# Substitutions in a minibinder against a Stenotrophomonas helix-turn-helix protein

Target sequence: MPQPKTPATVYGKRLRSARVAKGWTQAQLAERIGMVDSVSGATRVSRYETGTHDPDPATAEALAEALGLPVAYFHATSDVLAEIILVVSQLPASKQRAALERIRELSPKKKEGMTQWD

Starting binder sequence: SYAERVEELKELLAEEKQLLADAKKELASGKGSKEEREDIAGAIINYINLIDLIIKEIEELEKRMQ

Structure prediction before any mutation:
């Protein structure tokens, strides 16, 4: 059973960053999602952050809600993508559509310069 | 019982101390990208905090056992 130090996962990295940005300990995050035993809860969060264990979907949703972030944020493979998800997720739907149109102008679909969608 | 809980916590403490030692050794090796080393440093901080939490819980339970 291979249990050396576990490599960081994208999910675990995003979870740790979001928790630290809130100024919360692992125990405090666990408490926020209803884990009543401080040591057990902190241990679970620690294992999620190191990638030793994956949270089940209900737990992942609770973590995202407690941190005020969309679930997709935790799966963004680059820091820039994570920030795009965060910023866009907080826009009303009309501005999300406008943002998408602007992003598509950057698309290499045409390969040369930016063109306006027809 | 309190005594059974203390024994469980001592086992968990030993596991966390091993994780901390492994992380310190990896960081000291100088291997990995800057990002990878920063991730290890963050994990070290969290292992230390969890170890402290476990120690405090053990001490509290031992007080209650008289």
């Amino acid at each position: 059973m291979p249990q050396p130090k576990t490599p960081a996962t994208v999910y675990g990295k995003r979870l740790r960053s979001a928790r630290v940005a809130k100024g919360w300990t692992q125990a405090q995050l666990a408490e926020r999602i209803g884990m009543v035993d401080s040591v057990s809860g902190a241990t679970r969060v620690s294992r999620y952050e190191t990638g030793t264990h994956d949270p089940d979907p209900a737990t992942a949703e609770a973590l995202a809600e407690a941190l005020g972030l969309p679930v997709a944020y935790f799966h963004a493979t680059s820091d820039v993508l994570a920030e795009i998800i965060l910023v866009v997720s907080q826009l009303p739907a009309s501005k999300q559509r406008a943002a998408l149109e602007r992003i598509r102008e950057l698309s290499p679909k045409k390969k040369e310069g930016m063109t306006q969608w027809d | 019982s309190y005594a059974e809980r203390v024994e469980e916590l001592k086992e968990l403490l030993a596991e966390e101390k091993q994780l901390l030692a492994d992380a310190k050794k990896e960081l000291a090796s100088g291997k990995g990208s800057k990002e990878e080393r920063e991730d290890i440093a963050g994990a070290i901080i969290n292992y230390i905090n969890l170890i402290d939490l476990i120690i405090k819980e053990i001490e509290e339970l031992e007080k209650r056992m008289q």

The target was a helix-turn-helix domain-containing protein from Stenotrophomonas, and the binder was 66 residues long. All structures and binding outcomes here are in silico predictions, not measurements.

From the binder's first helix, Arg5, Glu16 and Glu26 formed salt bridges with target Asp37, Arg47 and Lys5, respectively, and Leu9 rested on target Val39. From its second helix, Glu35 paired with target Lys13, Asp39 made a backbone hydrogen bond to target Arg16, and Asn46 hydrogen-bonded to target Arg19 and Glu49 while lying against Gln26. Further along, binder Leu50 met target Ala42 and Thr43, and binder Leu53 and Glu57 met Val39. Each variant was built on the current lead, initially the starting design, and compared with it.

Variant 1. L19E with D22E left the predicted stability of the complex about unchanged. On the binder's first helix, Leu19 had only grazed target Arg47, and Asp22 had no steady partner. Both new glutamates formed salt bridges with target Lys5, while binder Asn46 lost its hydrogen bond to target Glu49. Exposed salt bridges often add little because water competes for the charges, which may have applied here. The starting design remained the lead.

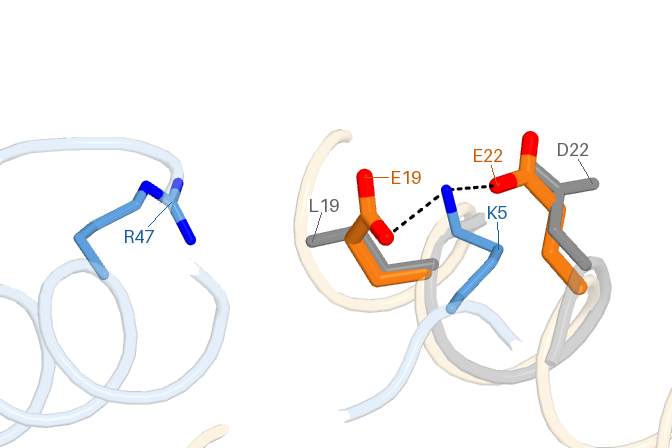
L19E and D22E with target Lys5 and Arg47, showing old side chains in gray, new ones in orange and target residues in blue. Each close-up shows one of several predicted models, with close polar atoms joined by dashes; the text goes by what most predictions agree on, which may be fewer bonds.

Variant 2. With R5N and L53N in place, the binder was predicted to bind far worse, and the pair was dropped. No reliable pose emerged, so new contacts could not be read. Asparagine could supply neither the charge that binder Arg5 had offered target Asp37 nor the nonpolar surface that Leu53 had offered target Val39. Either loss could have been responsible.

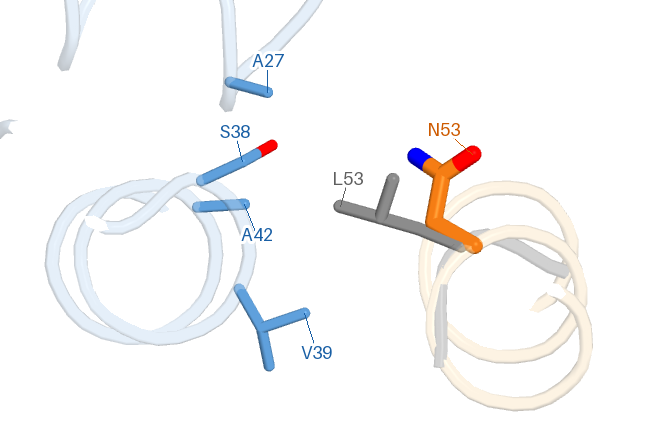
L53N laid onto the earlier pose, with target Ala27, Ser38, Val39 and Ala42.

Variant 3. The predicted effect of E16T on binding was strongly negative. Binder Glu16, in the first helix, had formed a salt bridge with target Arg47, and the variant could not be placed with confidence. Threonine is short and uncharged, so the loss of that pairing was a likely cause. Glu16 was kept.

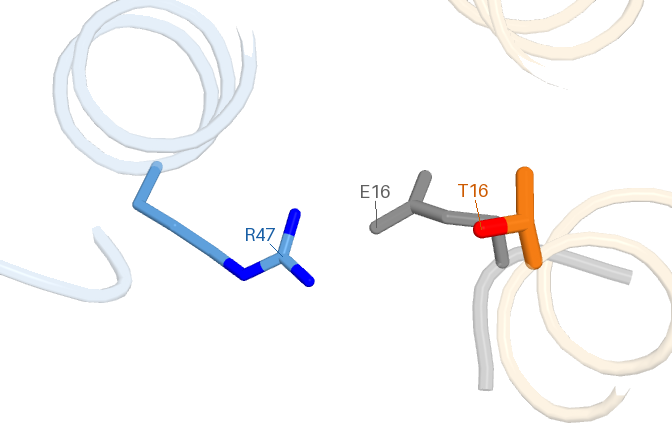
E16T laid onto the earlier pose, with target Arg47.

Variant 4. The binder bearing D22E and E57L was expected to engage the target far less tightly than the current lead, and was discarded. Binder Asp22 had lacked a steady contact, whereas Glu57, late in the second helix, had lain against target Val39. The variant's position on the target was uncertain. Since D22E had been tolerated in variant 1, suspicion fell on E57L.

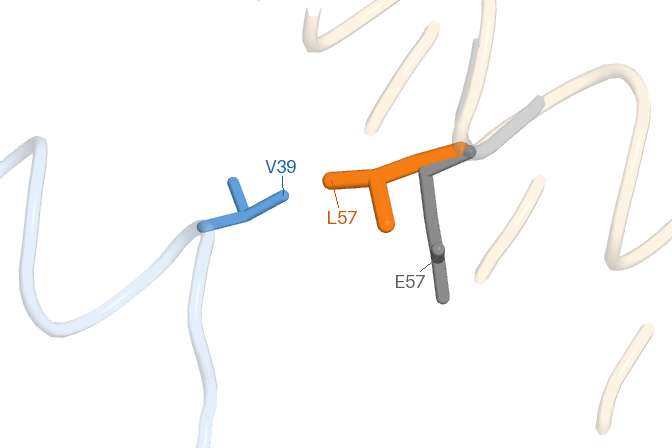
E57L laid onto the earlier pose, with target Val39.

Variant 5. E15D with N46Y greatly destabilized the modelled complex, and neither was retained. Binder Glu15 had only brushed target Arg47, but Asn46 had been hydrogen-bonded between target Arg19 and Glu49. No dependable pose was found. A tyrosine ring may have been too bulky for that polar site, although the pairing left the blame unresolved.

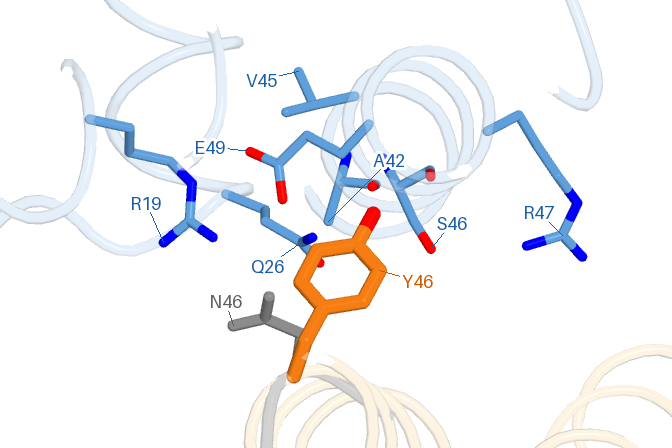
N46Y laid onto the earlier pose, with nearby target residues including Arg19, Gln26 and Glu49.

Variant 6. With E16L and I54A, predicted binding was far worse, and the lead stood. Leucine could not replace the salt bridge from binder Glu16 to target Arg47, and alanine shortened Ile54, which had lightly touched target Val39. The pose was again unresolved. The result agreed with a need for negative charge at position 16, though I54A may have contributed.

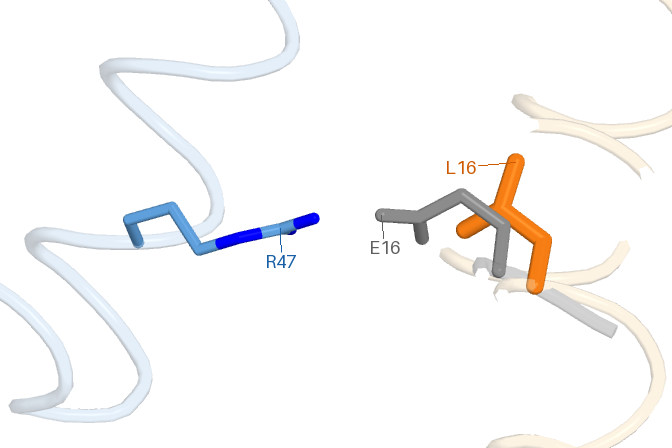
E16L laid onto the earlier pose, with target Arg47.

Variant 7. E57L alone had a strongly negative predicted effect and was rejected. It left no trustworthy pose and was enough to account for variant 4. Leucine might have seemed a better neighbor for target Val39 than binder Glu57 had been, so the contacts did not explain this result.

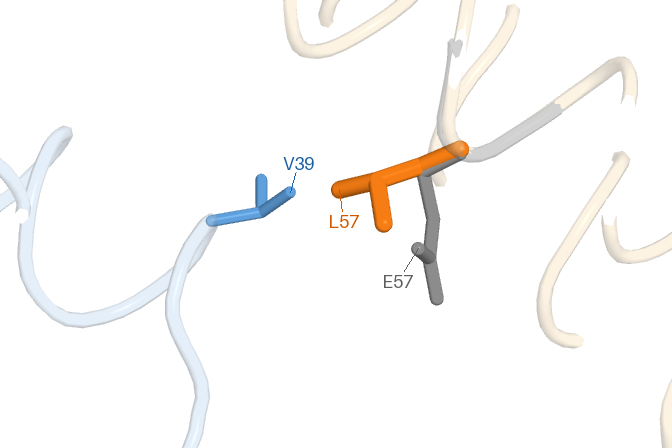
E57L as a single substitution, laid onto the earlier pose with target Val39.

Variant 8. The binder bearing E15R was predicted to engage the target about as tightly as the current lead, which stayed. Binder Glu15 had been marginally in contact with target Arg47, and Arg15 found no steady partner. Tolerance of a charge reversal suggested that this position contributed little at this stage. The bond from binder Asn46 to target Glu49 again disappeared without evident cost.

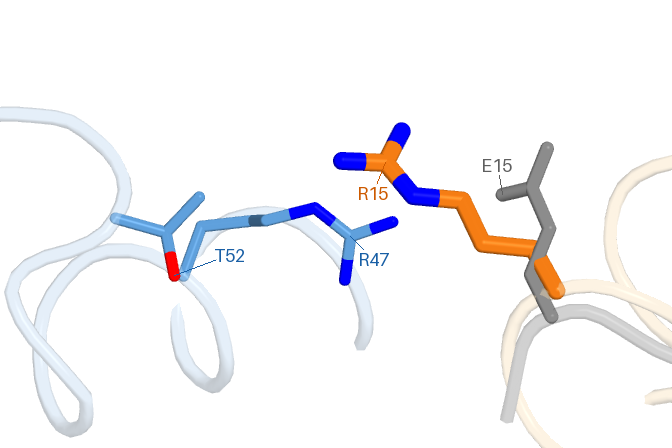
E15R with target Arg47 and Thr52.

Variant 9. N46L sharply destabilized the predicted complex and was dropped. Binder Asn46 had hydrogen-bonded to target Arg19 and Glu49, whereas the leucine variant had no credible pose. Leucine is similar in size but its side chain cannot hydrogen-bond, which suggested that this site needed polarity.

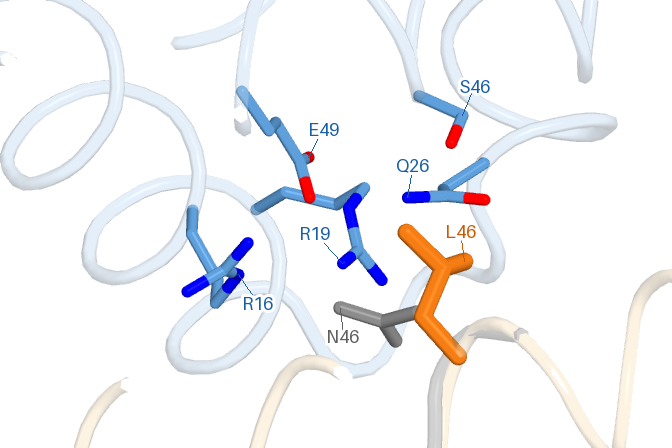
N46L laid onto the earlier pose, with target Arg16, Arg19, Gln26, Ser46 and Glu49.

Variant 10. With D39F and E57T, both in the second helix, the binder was predicted to bind far better. Binder Phe39 kept the backbone hydrogen bond that Asp39 had made to target Arg16 and added packing against Pro7 and Arg16. An aromatic ring suits both a proline ring and the flat face of an arginine. Binder Thr57 touched target Val39 as Glu57 had, while Leu53 gained contact with target Ser38 and Ile54 settled against Val39. The gain could not be divided between the substitutions, and both entered the new lead.

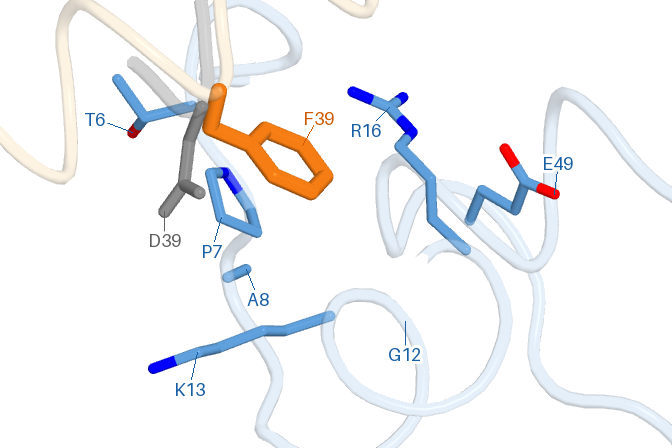
D39F with nearby target residues including Pro7, Lys13 and Arg16.

Variant 11. The computed effect of R5L with E15D was strongly negative, so the lead was unchanged. Leucine removed the charge with which binder Arg5 had paired with target Asp37, and aspartate shortened the peripheral Glu15. No convincing pose remained. Arg5 seemed the likelier cause, but neither substitution was tested alone.

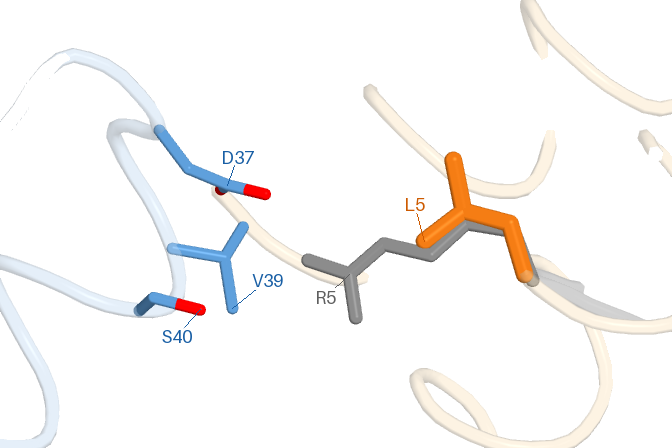
R5L laid onto the earlier pose, with target Asp37, Val39 and Ser40.

Variant 12. The binder bearing L9K was expected to engage the target less tightly than the current lead, and was set aside. Binder Lys9 still lay against target Val39, as Leu9 had, and formed a salt bridge with Asp37, but binder Arg5 lost its own bridge to that residue. The lysine apparently just displaced an existing partner while bringing charge to a nonpolar contact.

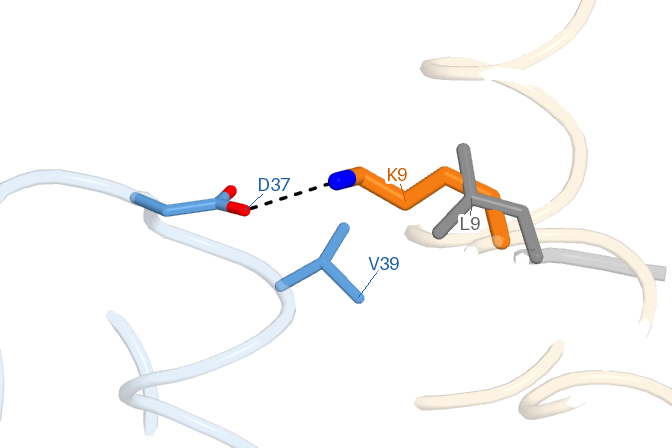
L9K with target Asp37 and Val39.

Variant 13. N46Q destabilized the modelled complex and was not kept. In the current lead, binder Asn46 hydrogen-bonded to target Arg19 and rested on Gln26. Gln46 preserved only the Gln26 contact. Its extra methylene probably moved the amide out of position, suggesting that length mattered as well as polarity.

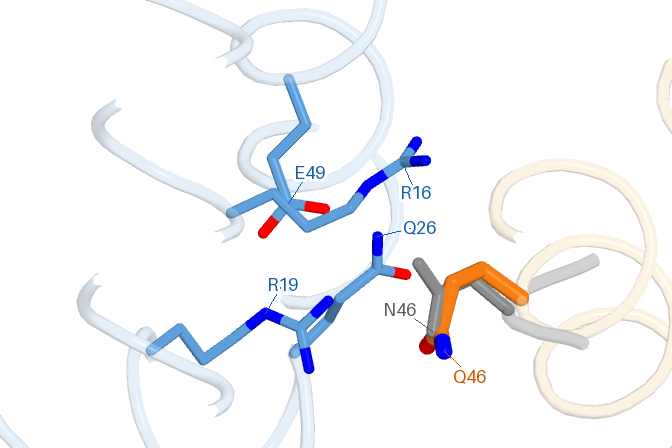
N46Q with target Arg16, Arg19, Gln26 and Glu49.

Variant 14. With F39Q, the binder was predicted to bind worse, so Phe39 stayed. Binder Gln39 retained the backbone hydrogen bond to target Arg16 but lost the ring's packing against Pro7 and Arg16. This single change supported a role for the phenylalanine in the gain of variant 10.

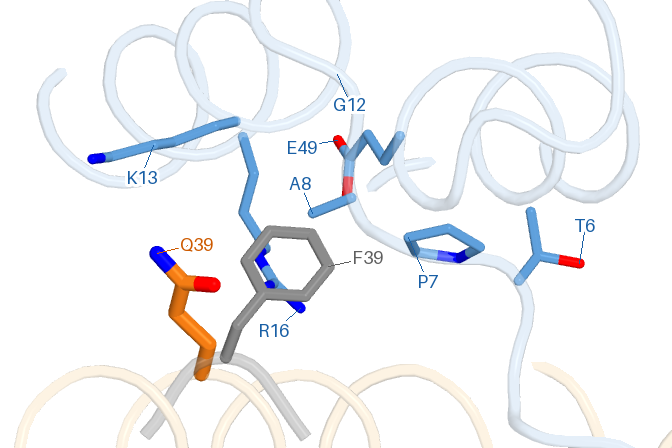
F39Q with nearby target residues including Pro7, Lys13 and Arg16.

Variant 15. The predicted effect of N46D was positive. Where binder Asn46 had hydrogen-bonded to target Arg19, Asp46 formed salt bridges with both Arg16 and Arg19 and still touched Gln26. The backbone hydrogen bond to target Arg16 shifted from binder Phe39 to Gly42. Aspartate kept the short reach of asparagine, and attraction to the arginines apparently outweighed repulsion from nearby target Glu49. This variant became the lead.

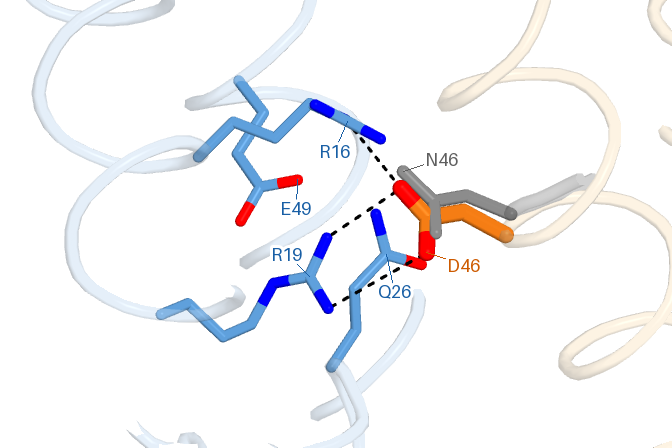
N46D with target Arg16, Arg19, Gln26 and Glu49.

Variant 16. The binder bearing E26D and G42A was predicted to engage the target less tightly than the current lead, and was dropped. Binder Glu26 by now only skimmed target Pro4, and Asp26 had no steady contact. Binder Ala42 hardly reached target Arg16, losing the backbone hydrogen bond of Gly42. The added methyl may have hindered a close approach, although G42A was not tested alone.

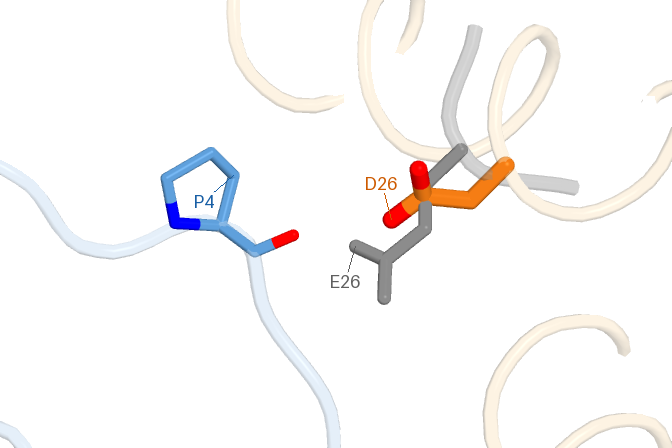
E26D with target Pro4.

Variant 17. A43V stabilized the predicted complex and was carried into the lead. Binder Ala43, in the second helix, had made only glancing contact with target Arg16, whereas Val43 packed against Thr50. The branched side chain probably filled space that alanine had left open.

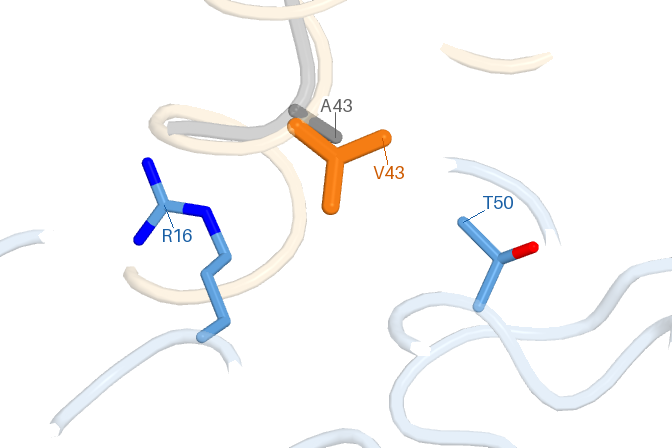
A43V with target Arg16 and Thr50.

Variant 18. With E36T, predicted binding was about the same, and the substitution was not adopted. Binder Glu36 had rested on target Pro7, while Thr36 only brushed Thr6. That contact with the target's N-terminal loop therefore seemed dispensable.

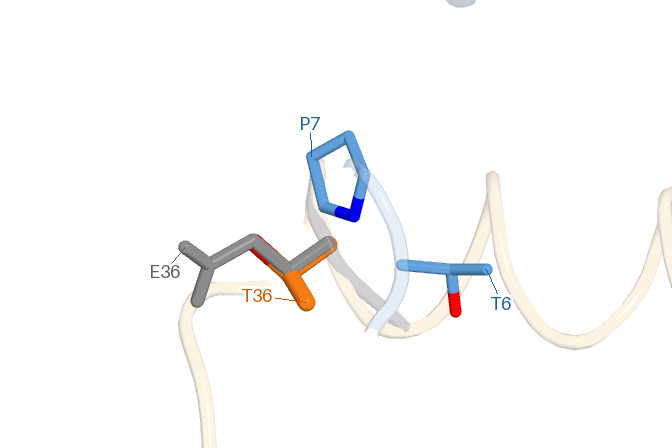
E36T with target Thr6 and Pro7.

Variant 19. The predicted effect of E16D was neutral, and the lead kept Glu16. Binder Asp16 preserved the salt bridge with target Arg47 despite being shorter. Set beside the threonine and leucine variants, this suggested that charge mattered more than length here.

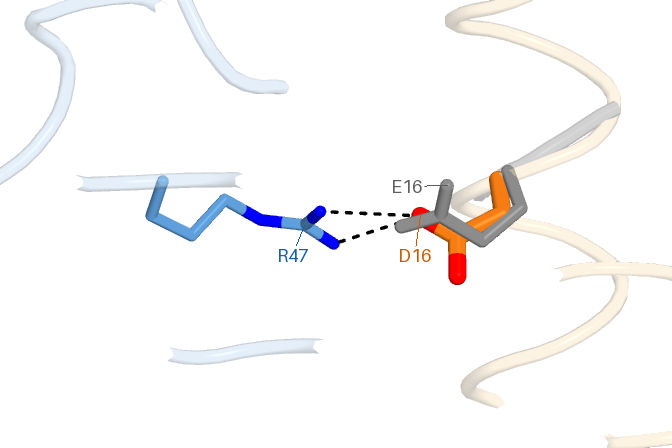
E16D with target Arg47.

The best design overall was variant 17, carrying D39F, A43V, N46D and E57T. It had a confidently modelled interface and was predicted to bind far better than the starting design.

Final binder sequence: SYAERVEELKELLAEEKQLLADAKKELASGKGSKEEREFIAGVIIDYINLIDLIIKTIEELEKRMQ

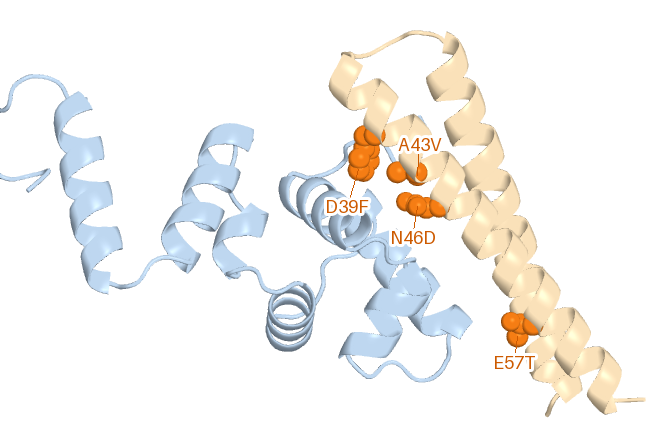
The final complex, with the target in pale blue, the binder in pale orange and side chains that differ from the start as orange spheres.

The predictions favored acidic binder residues facing the target's arginines: glutamate or aspartate at position 16 for Arg47, and aspartate at 46 for Arg16 and Arg19. They also favored phenylalanine at 39 against target Pro7, Lys13 and Arg16, and valine at 43 against Thr50. Binder Leu9, Leu53, Ile54 and Thr57 formed a largely nonpolar cover over target Val39. Arg5, facing target Asp37, and Gly42, beside target Arg16, looked worth keeping, though both were changed only in paired substitutions.

The predictions disfavored an uncharged residue at binder position 16, a longer or nonpolar side chain at 46, glutamine at 39, lysine at 9 and leucine at 57. Extra salt bridges to target Lys5 brought no computed benefit.